User: The target is a DUF1922 domain-containing protein from Candidatus Bathyarchaeota archaeon.

Target sequence: MTSFLIVVCSRCGKFLLAKAGQKTRTCPYCGSRIILDRCKRVATFEDVGAASAILKKLKREAGERRRS

Starting nanobody binder, numbered sequentially along the chain: QVQLVESGGGLVQAGGSLRLSCAASGFTSNIRLLAWFRRAPGKEREFVAAISVRRGTTFYTDSVKGRFTISRDHAKNTVSLQMNSLRPEDTAVYYCAALYRNPSTRQATLYWGQGTRVTVSA

Structure prediction before any mutation:
């Protein structure tokens, strides 16, 4: 009974993946500790593969990319 | 500002079909992705289908593959969801969503419609 969810970081606005039941997560983009119950929740997924594919697409279409 | 208005919901018997439509207005030239999500009673919103604006690439959650088709009308800034072989488990409020990317700030925003109700009776 593990669900996955996509949220929006409350500090920097980037899309993140989390597991259901997690209370907090450190955002890998801005470093803030975010409380998942206070984030905007995009959607849940029962399948991690679907969640990951949609997250990747959301990030790509949003123009989220790392500079190197 | 992007506004989204869904239509086409209703009551249908199991095995039937419905076609949902979503009209986008406002700053639509920078919409990058259009999608459908749904929320069944007592559950959180879940992903159904998405289409990229430029390439037309589609994605579906597994439970709807082969039954639902997402499509876009380039000229009218509309996205549709053709729903065939409907099951009672498809009963939900269906939400249109648009991923907008601000060209000045490069920030992305996900806009939501108000939803259209689909009820599938046994």
């Amino acid at each position: 009974m593990t669900s996955f969810l996509i949220v929006v970081c409350s500090r920097c606005g980037k899309f993140l993946l989390a597991k259901a039941g997690q209370k907090t997560r450190t955002c890998p983009y801005c470093g803030s500790r975010i409380i998942l119950d206070r984030c905007k929740r995009v959607a849940t997924f029962e399948d991690v593969g679907a969640a990951s594919a949609i997250l990747k697409k959301l990030k790509r279409e949003a123009g989220e990319r790392r500079r190197s | 500002q992007v506004q989204l208005v869904e239509s086409g919901g209703g009551l249908v018997q199991a095995g039937g079909s419905l076609r949902l439509s979503c009209a986008a207005s406002g700053f639509t030239s920078n919409i990058r992705l259009l999608a459908w999500f749904r929320r069944a009673p007592g559950k959180e919103r879940e992903f159904v289908a998405a289409i990229s604006v430029r390439r037309g690439t589609t994605f579906y959650t597994d439970s709807v593959k082969g039954r639902f088709t997402i499509s876009r009308d380039h000229a009218k800034n509309t996205v549709s969801l053709q729903m065939n072989s409907l099951r009672p488990e498809d009963t939900a409020v269906y939400y249109c969503a648009a991923l907008y990317r601000n060209p000045s700030t490069r920030q992305a925003t996900l806009y939501w419609g108000q939803g259209t109700r689909v009820t599938v009776s046994a």

All structures and effects on binding here are computed predictions, not measurements.

The first round is Arg101Ser+Ala108Met, in the binder's CDR3 loop. Arg101 grazes target Glu61, Ala62 and Gly63, and Ala108 rests on that same Ala62. Would the pair change predicted binding?

Advisor: Yes, it is predicted to be weaker, so the start remains the working design. The variant has no reliable placement on the target, which leaves its contacts unknown. Methionine may be too large for alanine's spot, but either mutation could be responsible.

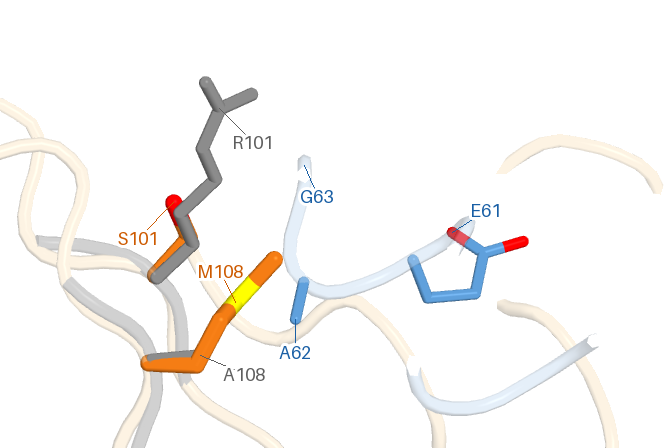
Arg101Ser+Ala108Met is overlaid on the starting pose near target Glu61, Ala62 and Gly63, with old side chains gray, new ones orange and target residues blue. Throughout, dashed lines are the polar contacts of just the one model drawn; a bond that most other predictions lack is treated as absent in the text.

User: Binder Leu33, in CDR1, lies against target Lys57 and Glu61, while binder Leu99 touches target Phe15, Leu58, Glu61 and Ala62. Does Leu33Lys+Leu99His lose predicted affinity?

Advisor: Yes, computed affinity drops, and no dependable pose emerges. Both mutations replace a leucine with a more polar side chain, which probably fits less well against the target's nonpolar groups.

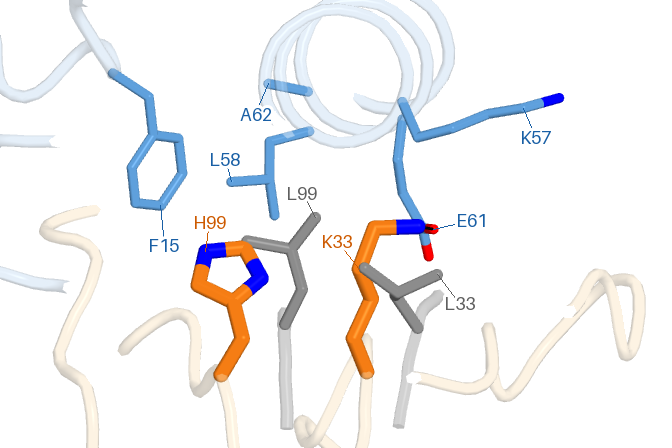
Leu33Lys+Leu99His is shown with target Phe15, Lys57, Leu58, Glu61 and Ala62.

User: Binder Phe59, in CDR2, leans on target Ile54 and Lys57, and binder Leu110, in CDR3, on target Val42. Is Phe59Tyr+Leu110Gly expected to hold on as well as before?

Advisor: No, it is expected to hold on less well, and its position is uncertain. Glycine removes a hydrophobic side chain and tyrosine adds a hydroxyl near a nonpolar patch, so either could be costly.

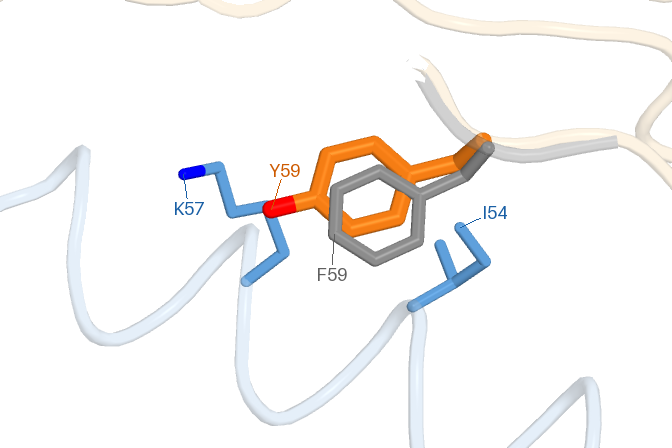
Phe59Tyr is overlaid on the working design's pose beside target Ile54 and Lys57.

User: Leu99Tyr+Arg106Trp changes the leucine facing target Phe15 and Leu58, and a CDR3 arginine near the similarly charged target Arg67. Would modelled binding differ?

Advisor: Yes, modelled binding is weaker, with no trustworthy pose. Any relief from charge repulsion may be outweighed by the difficulty of fitting large aromatic rings.

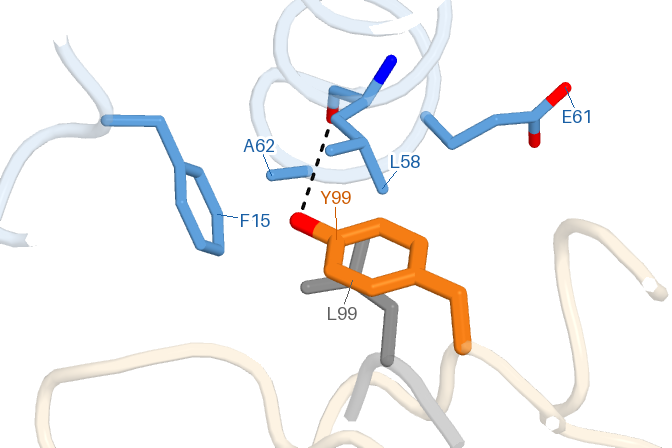
Leu99Tyr appears among target Phe15, Leu58, Glu61 and Ala62.

User: Leu33Tyr+Leu110Ile alters the leucine on target Lys57 and Glu61 and the one on target Val42. Does this variant lose predicted affinity?

Advisor: Yes, predicted affinity is lost. The complex is too uncertain to supply contacts. Tyrosine is the bigger change in size, making it the likelier cause, though this round cannot separate the two.

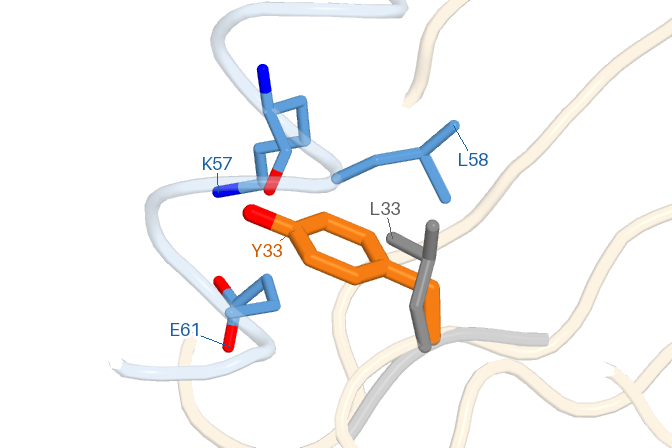
Leu33Tyr is superimposed on the working design's pose near target Lys57, Leu58 and Glu61.

User: Binder Ser52, in CDR2, only brushes target Lys57 and Glu61, and binder Arg106 sits near target Arg67. Does Ser52Tyr+Arg106Val hold on as well in the prediction?

Advisor: No, it is predicted to hold on less well, without a clear pose. Tyrosine may crowd the target helix. Removing the charge of Arg106 has now twice failed to offset whatever else the changes cost.

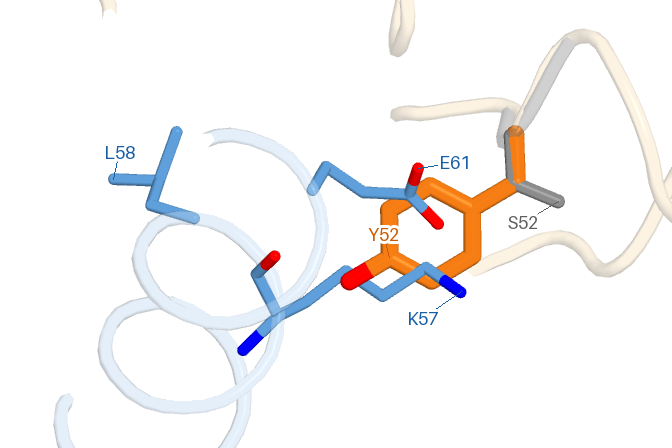
Ser52Tyr is overlaid on the working design's pose by target Lys57, Leu58 and Glu61.

User: Leu33Val+Arg101His shortens the leucine against target Lys57 and Glu61 and replaces the arginine skimming target Glu61 through Gly63. Would predicted binding change?

Advisor: Yes, it is predicted to weaken, and the binder cannot be placed reliably. Valine may not reach the surface that leucine covers, although the histidine could also contribute.

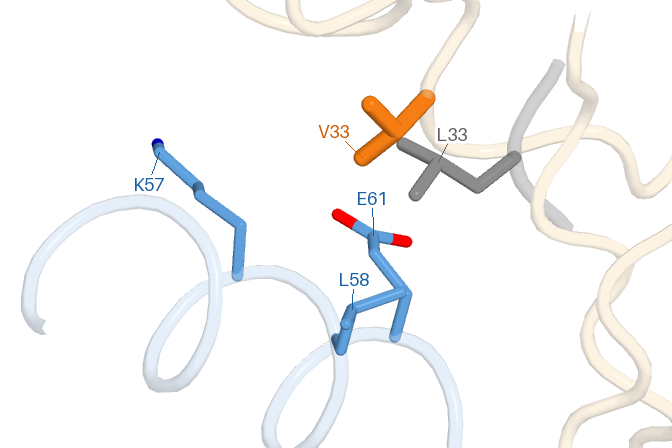
Leu33Val is drawn with target Lys57, Leu58 and Glu61.

User: In CDR2, Thr58 has no consistent target contact, while Phe59 lies on target Ile54 and Lys57. Does Thr58Ala+Phe59Met lose computed affinity?

Advisor: No, it gains a great deal of computed affinity and becomes the working design. Met59 keeps both contacts and also reaches target Ala53. Hydrogen bonds appear elsewhere too: binder Ser52 to target Glu61, binder Thr57 to target Lys57, and binder Arg101 to the backbone of target Ala62. Flexible methionine may follow the helix surface better than a rigid ring, letting the loops settle closer. Ala58 could also help by reshaping CDR2, so the credit belongs to the pair.

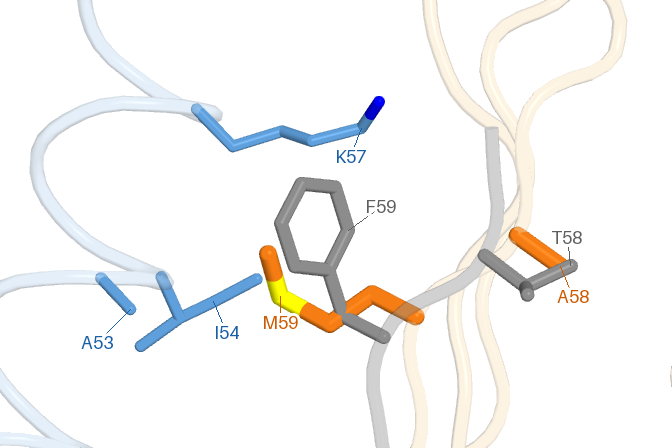
Thr58Ala+Phe59Met is shown beside target Ala53, Ile54 and Lys57.

User: On that background, Leu33Tyr+Thr57Val replaces the leucine on target Lys57 and Glu61 and the threonine hydrogen-bonded to that lysine. Is it expected to hold on as well?

Advisor: No, its expected hold is far weaker, with no credible pose. Valine resembles threonine in shape but lacks the hydroxyl for a side-chain hydrogen bond, and tyrosine may again be too bulky at position 33.

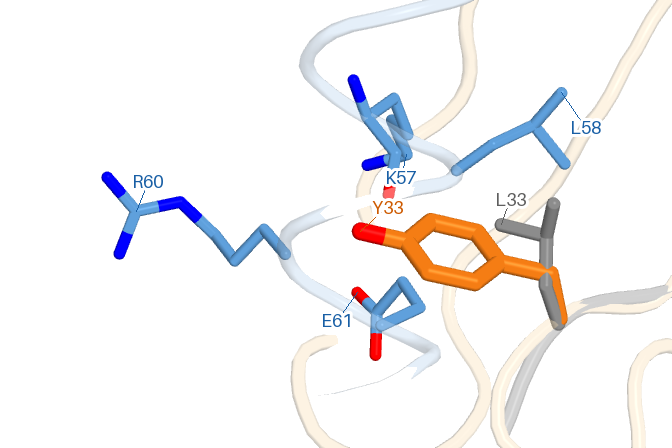
Leu33Tyr is laid over the working design's pose with target Lys57, Leu58, Arg60 and Glu61.

User: Binder Leu33 and Ser52 both meet target Glu61, through packing and a hydrogen bond respectively. Would Leu33Asn+Ser52Asn bind any differently in the model?

Advisor: Yes, it is modelled to bind much more weakly, and its contacts are unresolved. Lysine and glutamate have nonpolar stems beneath their charged tips, which leucine probably covers better than asparagine. At position 52, a longer polar group may miss serine's bonding geometry.

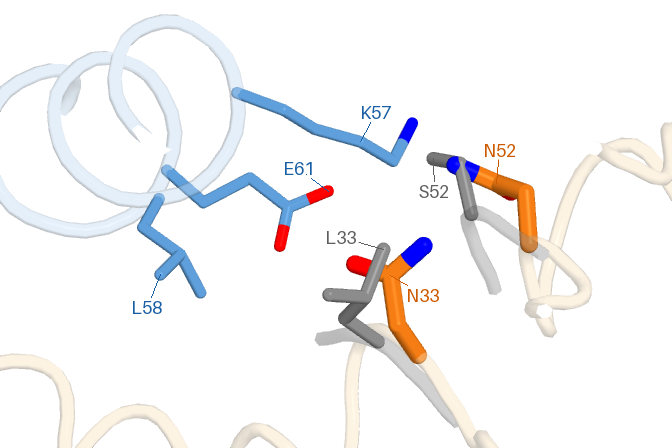
Leu33Asn+Ser52Asn appears with target Lys57, Leu58 and Glu61.

User: Thr57Val+Ala108Tyr changes the threonine bonded to target Lys57 and the alanine resting on target Ala62. Is predicted affinity lost?

Advisor: Yes, predicted affinity falls sharply, and no reliable arrangement is found. Both variants containing Val57 fare badly, consistent with a useful polar contact there. Each also introduces a tyrosine, however, and here the ring may crowd the end of the target helix.

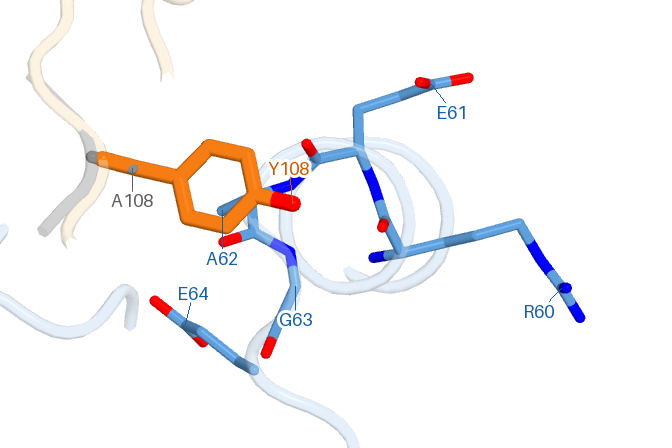
Ala108Tyr is overlaid on the working design's pose along target Arg60 through Glu64.

User: Binder Arg32, in CDR1, lies against target Glu61, the hydrogen-bond partner of binder Ser52. Does Arg32Lys+Ser52Gln keep its predicted hold?

Advisor: No, it is predicted to hold on far less well, and the pose is uncertain. Lysine preserves the positive charge, so that charge alone is not enough. Arginine's shape, serine's small size or both may matter.

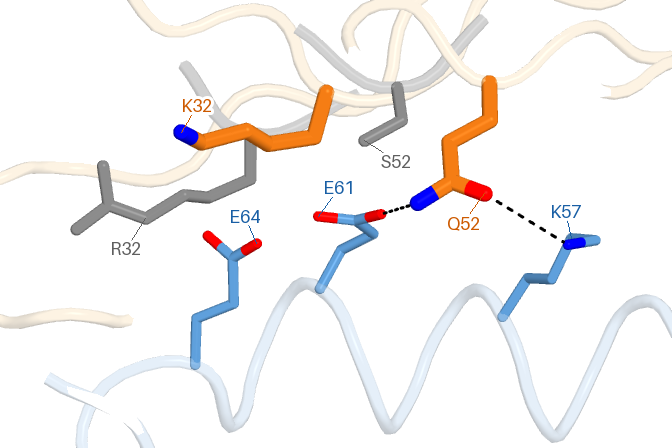
Arg32Lys+Ser52Gln is drawn near target Lys57, Glu61 and Glu64.

User: Arg32Tyr+Ser52Lys replaces the same two neighbours of target Glu61. Would computed binding differ from the working design's?

Advisor: Yes, computed binding is far weaker, with no dependable contacts to inspect. A lysine could in principle pair with the glutamate, but it may be too long for serine's space. Losing Arg32 may add to the damage.

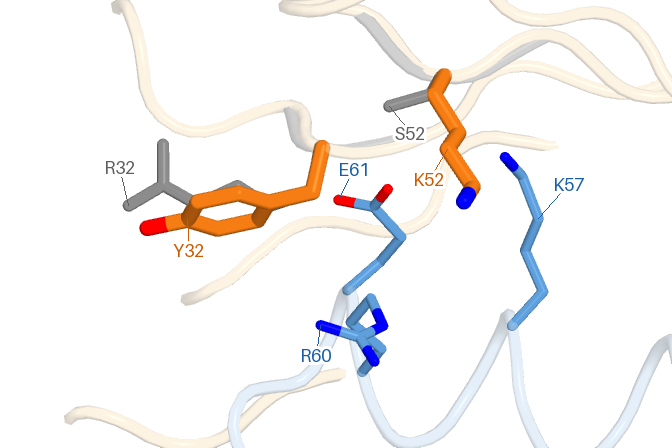
Arg32Tyr+Ser52Lys is superimposed on the working design's pose by target Lys57, Arg60 and Glu61.

User: Binder Leu99 now touches target Phe15, Glu61 and Ala62, and binder Arg101 bonds to that alanine's backbone. Does Leu99Val+Arg101Ser lose modelled affinity?

Advisor: Yes, modelled affinity declines, and the binder shifts. Val99 meets target Lys57 and Leu58 instead, while Ser101 makes no lasting contact. Binder Arg32 and Leu33 both leave target Glu61. In the framework, Phe37 trades target Val42 for Phe45, Glu44 settles against target Arg41, and Phe47 gains a backbone hydrogen bond with target Thr44. The shorter side chains seem to release the helix end, and the new contacts apparently do not compensate.

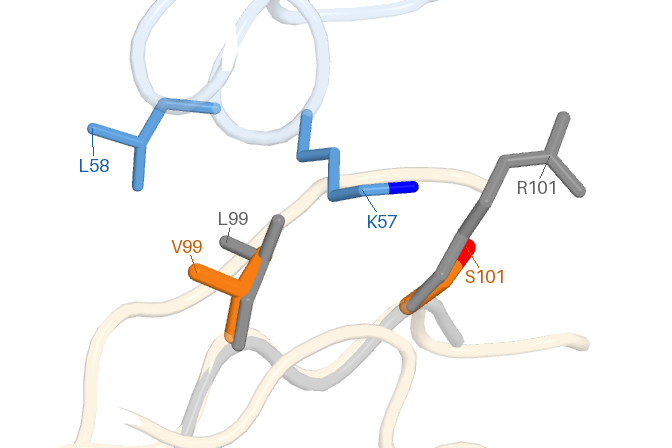
Leu99Val+Arg101Ser is shown near target Lys57 and Leu58, with the earlier binder laid onto the variant's pose.

User: Leu99Ile+Arg101Met changes those same residues, facing target Phe15, Glu61 and Ala62, while keeping more of their bulk. Is it expected to hold on as well as the working design?

Advisor: No, its expected hold is much poorer, and it lacks a convincing pose. Methionine cannot donate arginine's hydrogen bond, and isoleucine branches closer to the backbone than leucine. Similar bulk therefore seems insufficient for at least one of these positions.

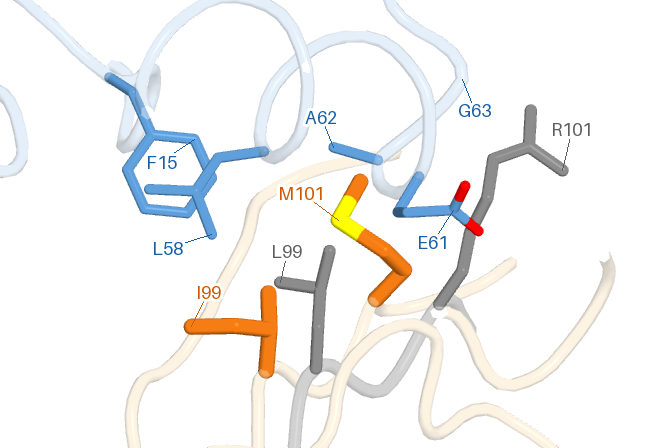
Leu99Ile+Arg101Met appears with target Phe15, Leu58, Glu61, Ala62 and Gly63.

User: Binder Thr57 hydrogen-bonds to target Lys57, and binder Leu110 touches target Val42. Would Thr57Glu+Leu110Ile change predicted binding?

Advisor: Yes, predicted binding is far stronger, and both mutations join the working design. Binder Glu57 forms a salt bridge with target Lys57, while binder Ile110 contacts target Phe15 as well as Val42. Charge pairing and broader hydrophobic packing plausibly both help, though neither is tested alone. Since Leu110Ile fits here, Leu33Tyr looks more responsible for their earlier joint loss, allowing for the different background.

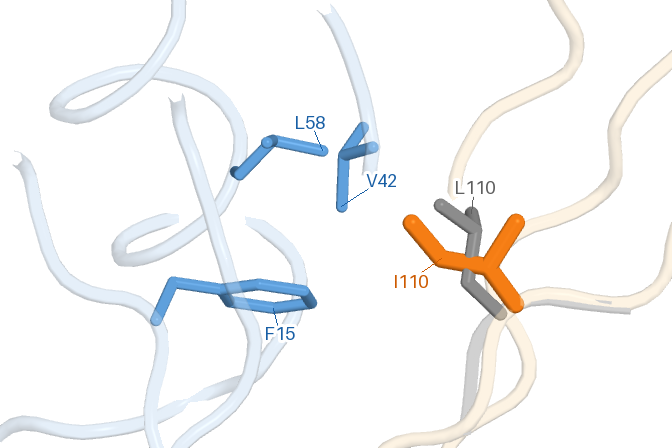
Leu110Ile is drawn with target Phe15, Val42 and Leu58.

User: Arg32Tyr+Arg101Tyr replaces the arginine against target Glu61 and the one bonded to the backbone of target Ala62. Does it lose computed affinity?

Advisor: Yes, the computed loss is large, and no pose can be trusted. Arginine suits the acidic side chains and exposed backbone carbonyls around this helix end. Neutral, stiffer tyrosines probably cannot offer the same charge or reach.

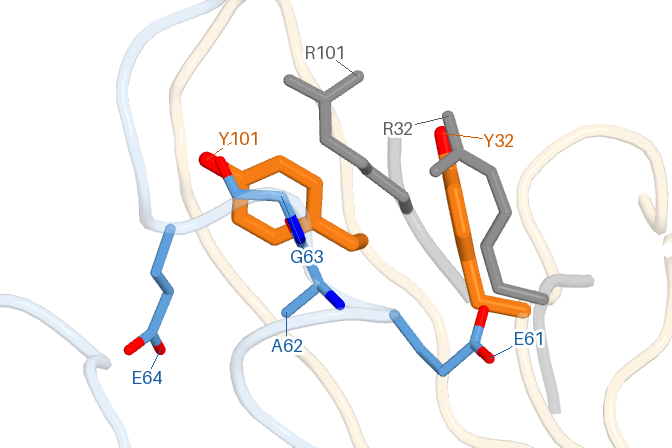
Arg32Tyr+Arg101Tyr is overlaid on the working design's pose beside target Glu61 through Glu64.

User: Binder Arg32 rests on target Glu61, and binder Glu57 pairs with target Lys57. Does Arg32Tyr+Glu57Ser hold on as well in the prediction?

Advisor: No, it is predicted to hold on far less well. Tyr32 only grazes target Lys57 and Leu58, and Ser57 scarcely reaches that lysine, which loses both the salt bridge and a hydrogen bond with binder Ser52. Binder Leu99 leaves target Phe15 and Glu61 for Leu58, while binder Arg45 gains a backbone hydrogen bond to target Thr44. The network along the helix appears to loosen, through either mutation or both.

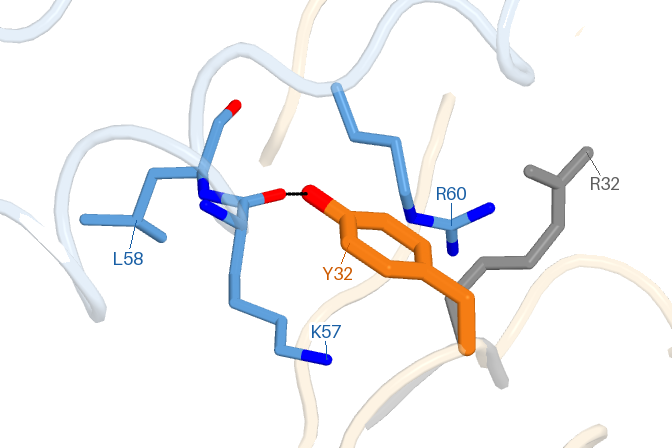
Arg32Tyr is shown near target Lys57, Leu58 and Arg60, with the earlier binder laid onto the variant's pose.

User: Which design comes out best overall?

Advisor: The one carrying Thr57Glu+Thr58Ala+Phe59Met+Leu110Ile. It is predicted to bind far better than the start, with a confidently modelled interface.

Final sequence: QVQLVESGGGLVQAGGSLRLSCAASGFTSNIRLLAWFRRAPGKEREFVAAISVRRGEAMYTDSVKGRFTISRDHAKNTVSLQMNSLRPEDTAVYYCAALYRNPSTRQATIYWGQGTRVTVSA

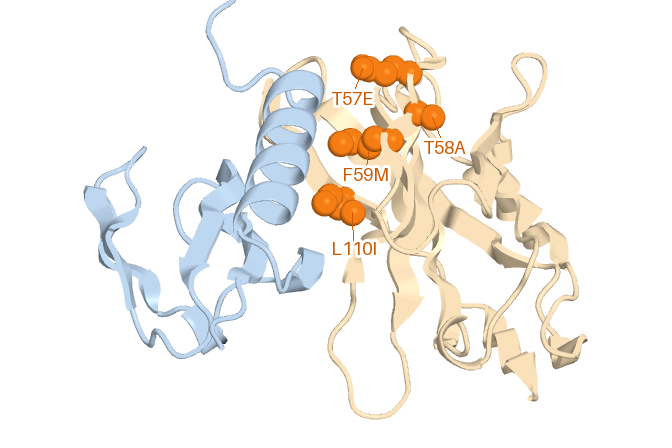
The whole final complex shows the target in pale blue and the binder in pale orange, with orange spheres marking side chains that differ from the start.

User: What does this target want from a binder?

Advisor: The predictions favor hydrophobic packing across its strands and helix, combined with well-placed polar contacts. On the strand side, binder Phe37, Ile110 and Trp112 gather around target Val42, and binder Arg45 hydrogen-bonds to the target backbone. Binder Leu99 and Ile110 share target Phe15, while binder Phe47 and Met59 cover target Ile54. The framework's role rests on modelled contacts alone, since no round mutates it.

Along the helix, the predictions favor an acidic binder residue at 57 opposite target Lys57, a small serine at 52 bonding to target Lys57 and Glu61, and a leucine at 33 lying against both. They also favor flexible methionine at 59 together with alanine at 58, and arginines at 32 and 101 near the helix end.

They disfavor variants that enlarge binder positions 52 or 108, replace Leu33 or Leu99, give up Arg32 or Arg101, or strip the side chain from 110. Because every round changes two residues, these preferences are inferences from pairs, best supported where several different replacements agree.